# A minibinder on the edge of a GNAT acetyltransferase

The starting design was a 63-residue minibinder that laid its second β-strand along a strand of its target, a GNAT-family acetyltransferase from unclassified Candidatus Dependentiae. All structures and binding effects described here are model predictions, not experimental findings.

Target sequence (possibly a single domain): MNPLLMEITIDFLKNYPQHISSLTKIAREELGPTWSPDEKQLRQYLNIDLLPLTLVALDNSAPVGMCSLTQTKGLRPDLTPWLGPLVVDKRYQRCGIGSQLIEVIKQKARILGFEKLYLCTHDPELATRYYQRRGWSIIGVDEWKGYSVTVMEINLGEKKG

Starting binder: MKQIIIINVRLRRKNKDGKTVEETVTKLYIFEGEITNDELIELLASVIDKGEDILSVDPEIYN

The predicted pose of the binder on its target:
Amino acid sequence: MNPLLMEITIDFLKNYPQHISSLTKIAREELGPTWSPDEKQLRQYLNIDLLPLTLVALDNSAPVGMCSLTQTKGLRPDLTPWLGPLVVDKRYQRCGIGSQLIEVIKQKARILGFEKLYLCTHDPELATRYYQRRGWSIIGVDEWKGYSVTVMEINLGEKKG
Amino acid sequence: MKQIIIINVRLRRKNKDGKTVEETVTKLYIFEGEITNDELIELLASVIDKGEDILSVDPEIYN
């Protein structure tokens, strides 16, 4: 019998609104106050088939990560939809949780009829390389909240039955 | 070496308005090494037996 190291559930924040406070604290610790959502924002992200929405990652009942899908970002108003924020509790990083949150967000965006997905990052090297290795392409640099950000896109492909 | 098993679960559940909706939940299982086919079958069965109204399960395996 092979030992199970971890069991993670990825589901919609709408089904776990009681975790908003904990997720906000995780996001603040990992991203800092400038880049993290507050509770008021996350309470607006309680959708499943509409934007904005948030996916949560749970270790049994404990929230350990999240990723949001939004219609707008406050930059490049012609681009939609946007992935972000993406955050995983430090203790759970490098276990595949972040990558799987991204994959589920991509699948959801595809199901909702989008052909492309966008993100921006303020880390021009580490975060940019992370996304490039996963098929994302740089499409430009922009300004968000007074910071230079790299704007990236990925093609979602066509829906499959 | 770790093995990651992704199980996409389509299920029916009630939303807060009391309506039955179809939703997909993704489960991520991380094992210390490769699991056997018998272990995978047991894992799938445990997902099905959780008392939710399961429509389908779709496993994906990553090494």

Binder Thr26, Leu28, Ile30 and Glu32 formed backbone hydrogen bonds with the target between Pro3 and Ile10. The first three also packed around target Cys95, Ile97, Gln100 and Val104, while binder Tyr29 and Phe31, on the strand's other face, covered target Leu4. Binder Arg13 and Lys50 made salt bridges with target Asp11 and Glu7, respectively.

Every mutation was made in the binder, starting from the best design so far, called the incumbent.

## Glu32→Asp and Glu39→Asp

Glu32→Asp with Glu39→Asp left predicted binding essentially unchanged, and the starting design remained the incumbent. Loop residue Asp32 kept the backbone bond to target Pro3 and the packing on Pro3 and Leu5, which apparently did not need the longer side chain. In the binder's helix, Asp39 still touched target Met1 but lost a hydrogen bond to the Asn2 backbone.

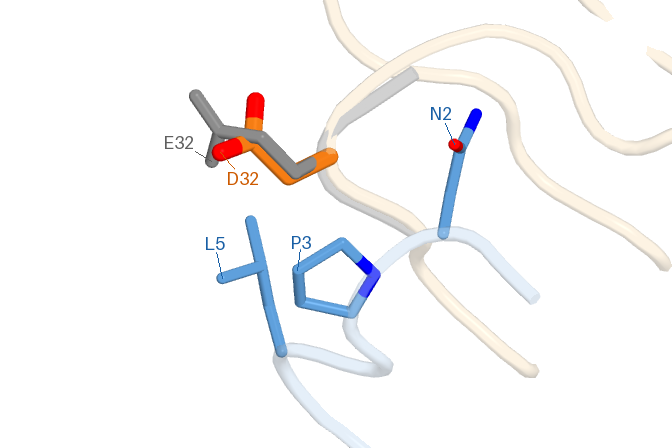
Glu32→Asp beside target Asn2, Pro3 and Leu5, with the old side chain gray, the new one orange and target residues blue. Here and below, any dashes link polar atoms that lie close in one sampled model; the text counts only contacts that most of the models share.

## Leu28→Ala and Phe31→Leu

Leu28→Ala and Phe31→Leu were predicted to impair binding and were dropped. Leu28 had packed against target Ile8 and Ile97, and Phe31 against Asn2 and Leu4. The mutant could not be placed reliably, perhaps because both faces of the pairing strand had lost hydrophobic surface.

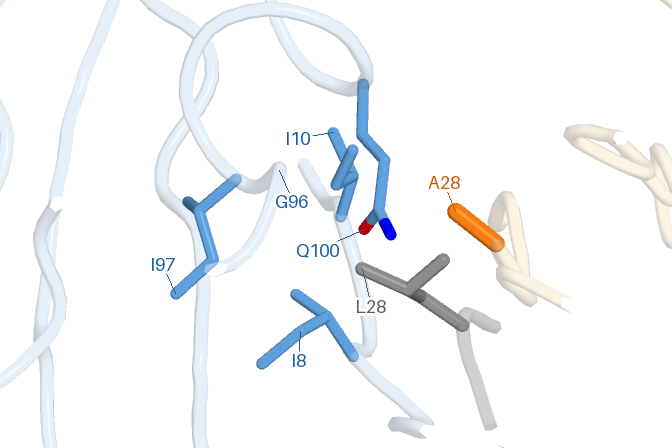
Leu28→Ala with target Ile8, Ile10, Gly96, Ile97 and Gln100.

## Leu28→Met and Ile30→Val

With Leu28→Met and Ile30→Val, the modelled interaction got stronger, making this design the incumbent. Both residues kept their backbone bonds. Met28 packed on target Gly96 where leucine had met Ile8 and Ile97, and Val30 held Leu5 and Met6 while releasing Cys95. Flexible methionine may fit the space over a glycine well, although its effect could not be separated from valine's.

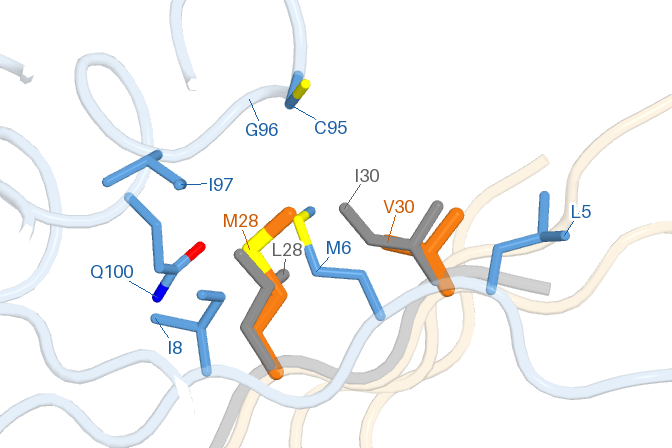
Leu28→Met and Ile30→Val among target Leu5, Met6, Ile8, Cys95, Gly96 and Ile97.

## Glu23→Gln and Glu60→Arg

Glu23→Gln and Glu60→Arg were predicted to improve binding, and both were carried forward. Glu23, on the second strand, had placed a negative charge close to target Asp11. Glutamine removed that repulsion, kept the hydrogen bond to target Asn15 and packed on Ile48. This was the likelier source of the gain, since position 60, on the third strand, had no lasting target contact in either form.

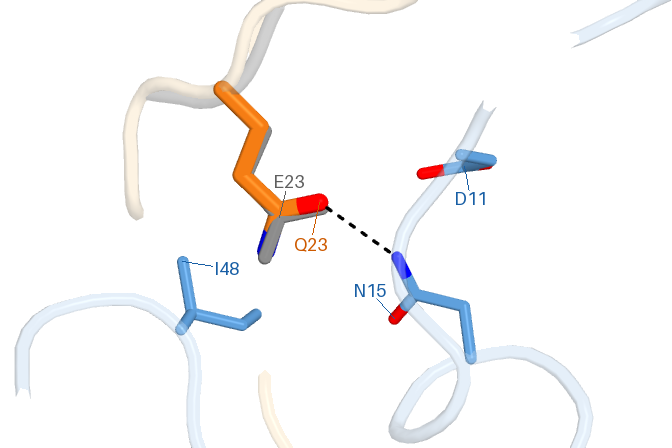
Glu23→Gln near target Asp11, Asn15 and Ile48.

## Thr26→Phe and Glu32→Gln

After Thr26→Phe and Glu32→Gln, the modelled interaction got weaker and the incumbent stood. Phe26 retained the backbone bond to target Ile10, but its packing shifted from Gln100 and Val104 to Val104 and Gln107. Gln32 reproduced the glutamate's contacts, suggesting that the rigid ring was an awkward fit against the target helix.

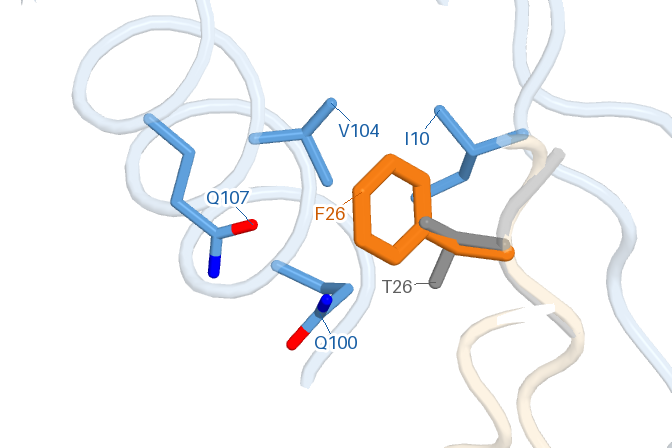
Thr26→Phe with target Ile10, Gln100, Val104 and Gln107.

## Lys2→Gly and Tyr29→Arg

The pair Lys2→Gly and Tyr29→Arg was predicted to impair binding severely and was discarded. Arg29 still packed on target Leu4 and Glu7, adding a salt bridge to Glu7 and a hydrogen bond to the Ile8 backbone. However, both binder position 2 and Val30 lost their packing on target Leu5. The new polar bonds may have been poor compensation for that loss and for the aromatic ring.

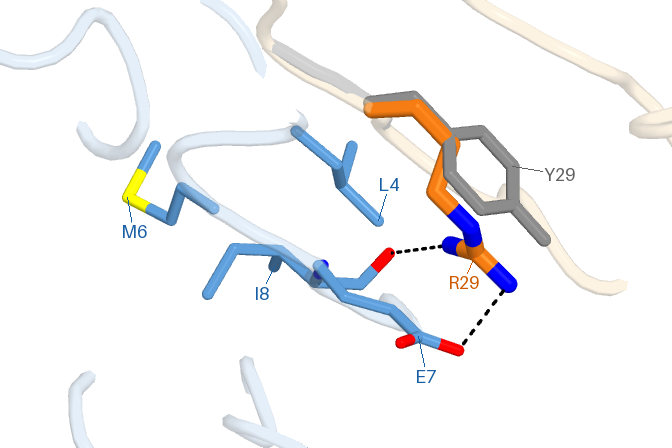
Tyr29→Arg beside target Leu4, Met6, Glu7 and Ile8.

## Thr26→Ser, Met28→Leu, Tyr29→Trp and Phe31→Ile

Combining Thr26→Ser, Met28→Leu, Tyr29→Trp and Phe31→Ile made the modelled interaction much weaker, so none was kept. Ser26 gained a hydrogen bond to target Gln100 but left Val104, and Leu28 exchanged target Gly96 for Ile8. Trp29 and Ile31 touched the same residues as their predecessors, while binder Gln23 lost its bond to target Asn15. No single cause stood out.

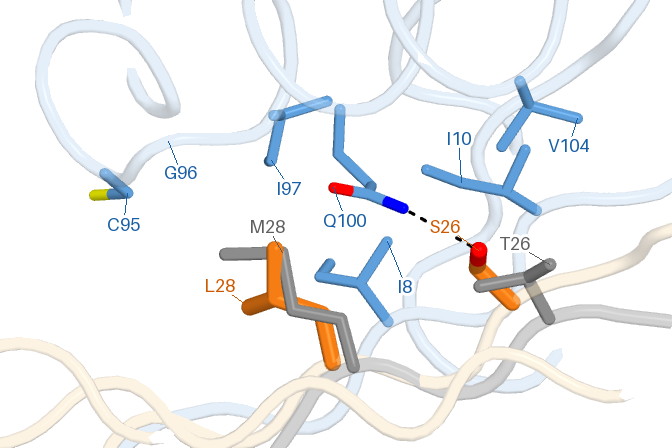
Thr26→Ser and Met28→Leu among target Ile8, Ile10, Gly96, Ile97, Gln100 and Val104.

## Tyr29→Asn and Glu34→Asp

Tyr29→Asn together with Glu34→Asp was predicted to impair binding, and the incumbent was retained. The binder adopted a different pose, in which Asn29 only grazed target Ile111 and loop residue Asp34 lacked the earlier backbone bond to target Asn2. A small amide plausibly could not replace the ring that had covered target Leu4 and Glu7.

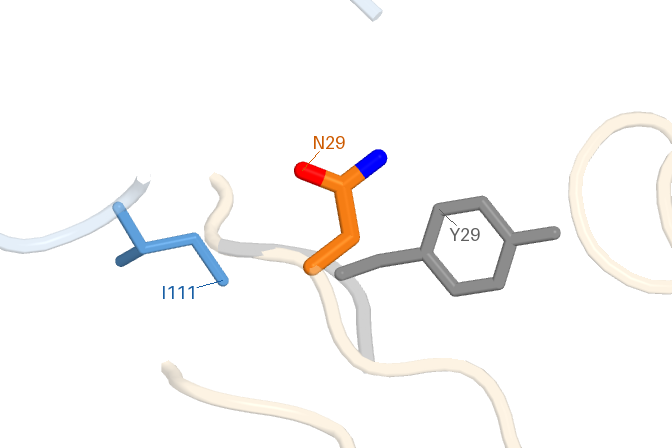
Tyr29→Asn near target Ile111, with the old binder superimposed on the new pose.

## Met28→Leu, Val30→Pro, Glu34→Asp and Glu39→Gln

With Met28→Leu, Val30→Pro, Glu34→Asp and Glu39→Gln, the modelled interaction got far weaker and the design was set aside. Pro30 lost the backbone bonds to target Leu5 and Met6, and binder Glu32 came away from target Pro3. Leu28 left target Gly96, and neither Asp34 nor Gln39 engaged the target. Proline has no amide hydrogen to donate, so it probably unzipped this end of the strand pair.

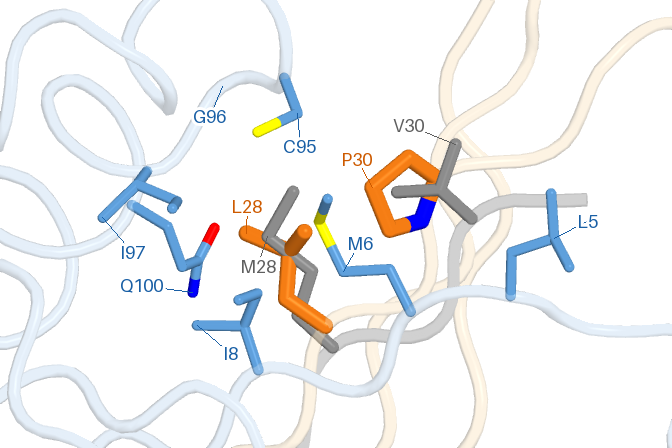
Met28→Leu and Val30→Pro with target Leu5, Met6, Ile8, Gly96 and Gln100.

## Lys2→Leu and Thr26→Val

Lys2→Leu and Thr26→Val made no appreciable difference to predicted binding and were not adopted. Valine, nearly the same shape as threonine, kept the backbone bond to target Ile10 and the packing on Gln100 and Val104, so the hydroxyl seemed dispensable. Leu2 only brushed target Leu5, on which the lysine had rested.

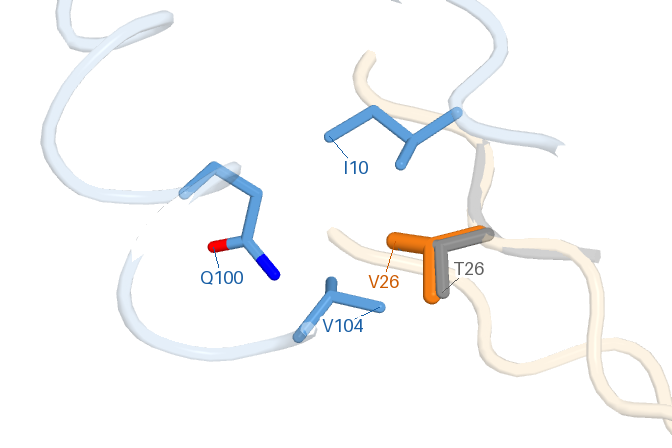
Thr26→Val against target Ile10, Gln100 and Val104.

## Phe31→Tyr, Gly33→Arg, Ile54→Val and Pro59→Val

The set Phe31→Tyr, Gly33→Arg, Ile54→Val and Pro59→Val was predicted to improve binding and became the incumbent. Tyr31 covered target Pro3 as well as Leu4, and loop residue Arg33 also packed on Pro3, although binder Glu34 lost its bond to target Asn2. Aromatic rings and long side chains pack well on proline, which may explain the gain. The third-strand valines stayed clear of the target but could have acted through the fold.

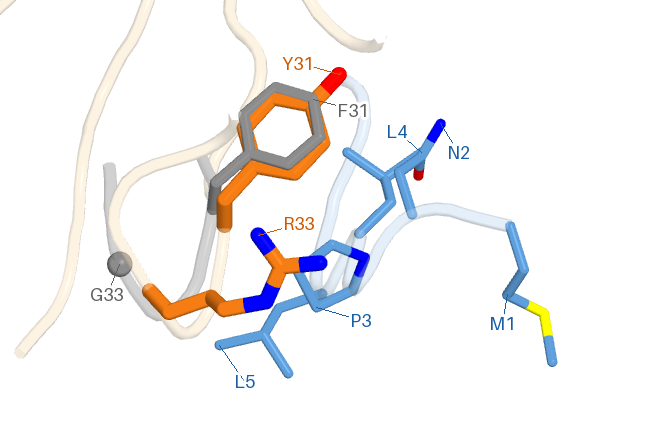
Phe31→Tyr and Gly33→Arg around target Asn2, Pro3 and Leu4.

## Arg13→Ala and Ile35→Tyr

Arg13→Ala and Ile35→Tyr greatly weakened the modelled interaction, leaving the incumbent in place. No dependable pose emerged. Alanine could not form the salt bridge that Arg13 had made from the first strand to target Asp11, whereas loop residue Ile35 had only skimmed target Pro3. The missing charge was therefore the more obvious suspect.

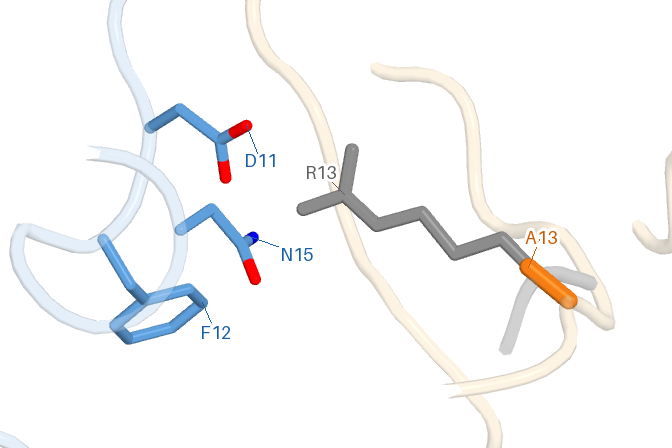
Arg13→Ala near target Asp11, Phe12 and Asn15.

## Arg13→Met and Tyr29→Trp

Arg13→Met with Tyr29→Trp was predicted to impair binding sharply and was rejected. Met13 offered length without charge and lost hold of target Asp11, while Trp29 packed on target Leu4 and Glu7 as tyrosine had. The result again pointed to the salt bridge, but the tryptophan could have shared responsibility.

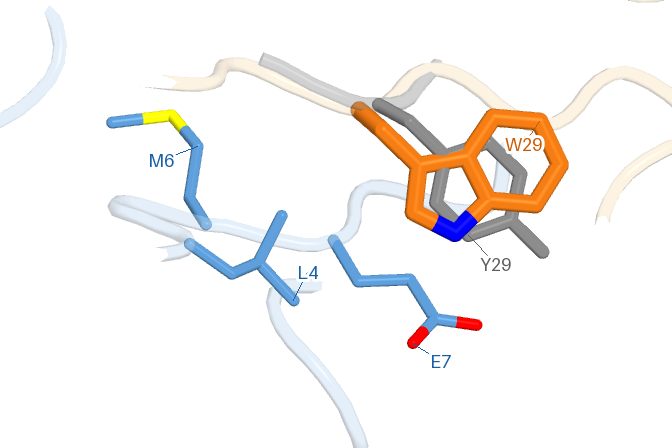
Tyr29→Trp beside target Leu4, Met6 and Glu7.

## Lys27→Gln and Glu39→Lys

Following Lys27→Gln and Glu39→Lys, the modelled interaction became much weaker, and neither was retained. Lys27, in the pairing strand, had packed on and hydrogen-bonded to target Thr9. The binder now sat differently, with Gln27 bonded to target Gln107 and Lys39 out of contact. Lysine at 27 may have helped to hold the strands in register, though the charge reversal at 39 could also have mattered.

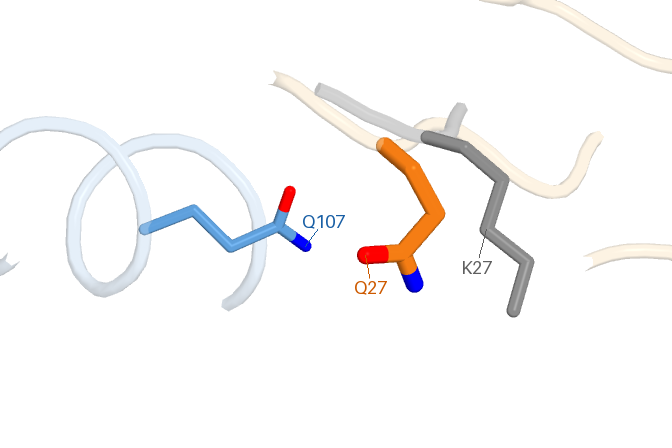
Lys27→Gln near target Gln107, with the old binder superimposed on the new pose.

## Asp17→Ala and Tyr29→Trp

Asp17→Ala and Tyr29→Trp were predicted to impair binding heavily and went no further. The binder's placement became uncertain, although loop residue Asp17 had made no persistent target contact. Every design containing Trp29 had now fared poorly, suggesting that the larger ring did not suit the site over target Leu4 and Glu7, though it was never tested alone.

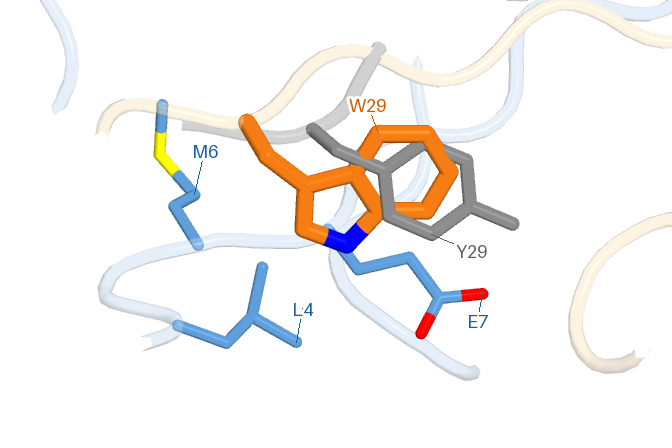
Tyr29→Trp with target Leu4, Met6 and Glu7, the mutant superimposed on the earlier design's pose.

## Ile4→Thr and Thr26→Lys

Under Ile4→Thr and Thr26→Lys, the modelled interaction held about level, and the incumbent stayed. Lys26 kept the backbone bond, packed on target Ile10, Gln100 and Val104, and hydrogen-bonded to Gln100. These additions brought no net benefit, perhaps because binder Lys27 lost its packing on target Thr9. Thr4, on the first strand, gave up only a faint contact with target Cys95.

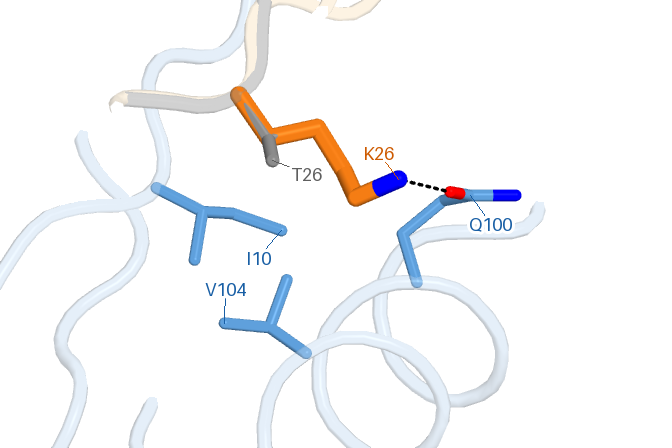
Thr26→Lys against target Ile10, Gln100 and Val104.

## Lys16→Ile and Met28→Tyr

Lys16→Ile and Met28→Tyr produced a far weaker modelled interaction, and the design was abandoned. It had no trustworthy pose. Met28 had fitted against target Gly96, Ile97 and Gln100, a space that may be too tight for a rigid ring. Loop residue Lys16 had made only glancing contact with target Lys14.

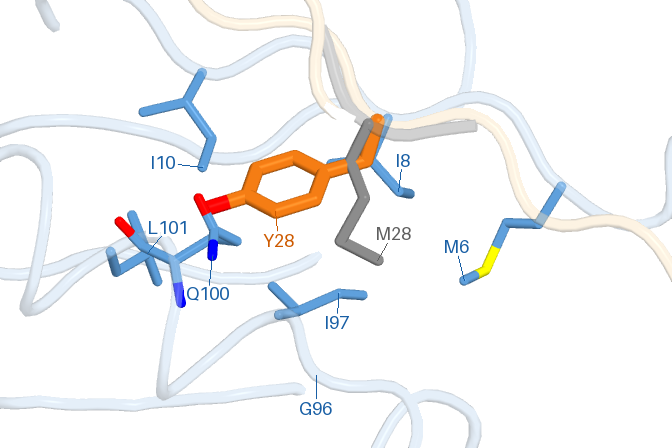
Met28→Tyr among target Ile8, Gly96, Ile97 and Gln100, the mutant superimposed on the earlier design's pose.

## Lys16→Ile and Val25→Ile

Lys16→Ile paired with Val25→Ile was predicted to improve binding, giving a new incumbent. Ile16 packed on target Lys14 and Pro17, replacing a positive charge near that lysine with hydrophobic surface. On the second strand, Ile25 packed on target Asp11 as valine had. Either could have contributed, but the tolerance of Ile16 here implicated Tyr28 in the previous design's loss.

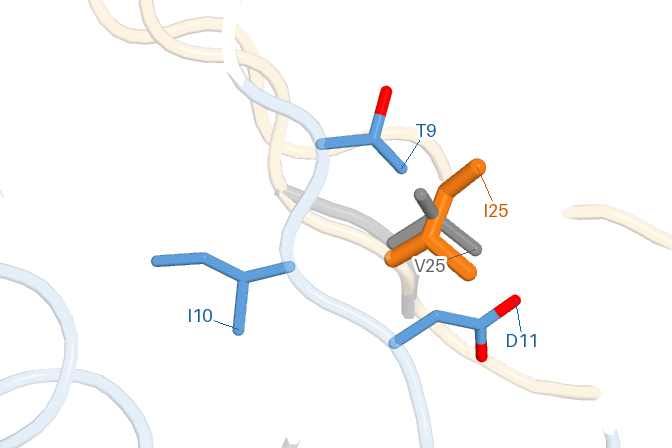
Val25→Ile beside target Thr9, Ile10 and Asp11.

## Lys2→Arg and Glu32→Asp

Lys2→Arg and Glu32→Asp left the modelled interaction much as it was and were not carried forward. Arg2 still rested on target Leu5, and Asp32 preserved the contacts with target Pro3 and Leu5. A salt bridge appeared between binder Lys50 and target Glu7 without evident benefit.

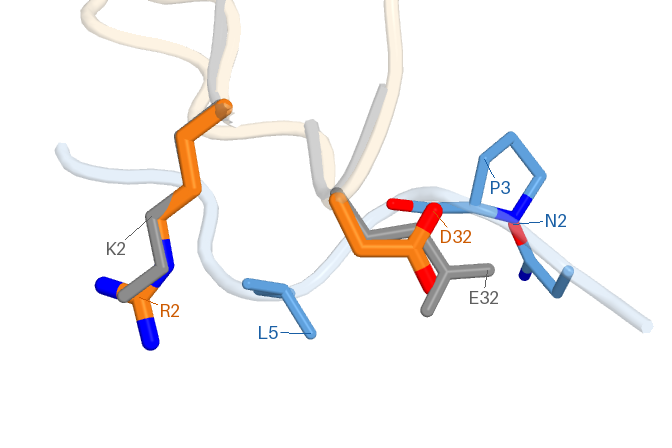
Lys2→Arg and Glu32→Asp near target Asn2, Pro3 and Leu5.

## What the target wants from a binder

The best design overall was the incumbent established by Lys16→Ile and Val25→Ile, which also carried Gln23, Met28, Val30, Tyr31, Arg33, Val54, Val59 and Arg60. It was predicted to bind far more strongly than the starting design, with a confidently modelled interface that included a salt bridge from binder Asp17 to target Lys14.

Final binder: MKQIIIINVRLRRKNIDGKTVEQTITKMYVYEREITNDELIELLASVIDKGEDVLSVDVRIYN

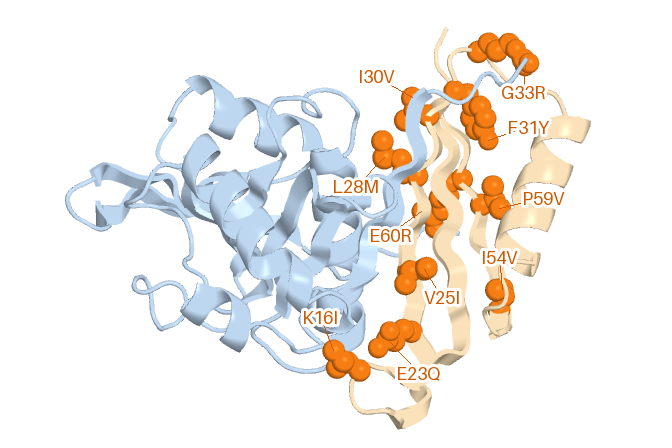
The final complex, with the target pale blue, the binder pale orange and side chains that differ from the start shown as orange spheres.

The predictions favored unbroken backbone pairing from binder positions 26, 28, 30 and 32 to the target's Pro3–Ile10 stretch. On one face, they favored flexible methionine at 28 against target Gly96 and Ile97, with compact valine at 30, while 26 accepted threonine, valine or lysine. On the other face, they favored lysine at 27 by target Thr9 and tyrosines at 29 and 31 over target Leu4, with Arg33 adding cover on Pro3. Around target Asp11, they favored arginine at 13, neutral glutamine at 23 and isoleucine at 25, with another isoleucine at 16 against target Lys14 and Pro17.

They argued against proline in the pairing strand, aromatic rings at 26 or 28, alanine at 28, and the tested replacements of Arg13, Lys27 and Tyr29. Because mutations always came in groups, these preferences remain inferences, but extra hydrogen bonds or salt bridges were not by themselves a reliable route to stronger predicted binding.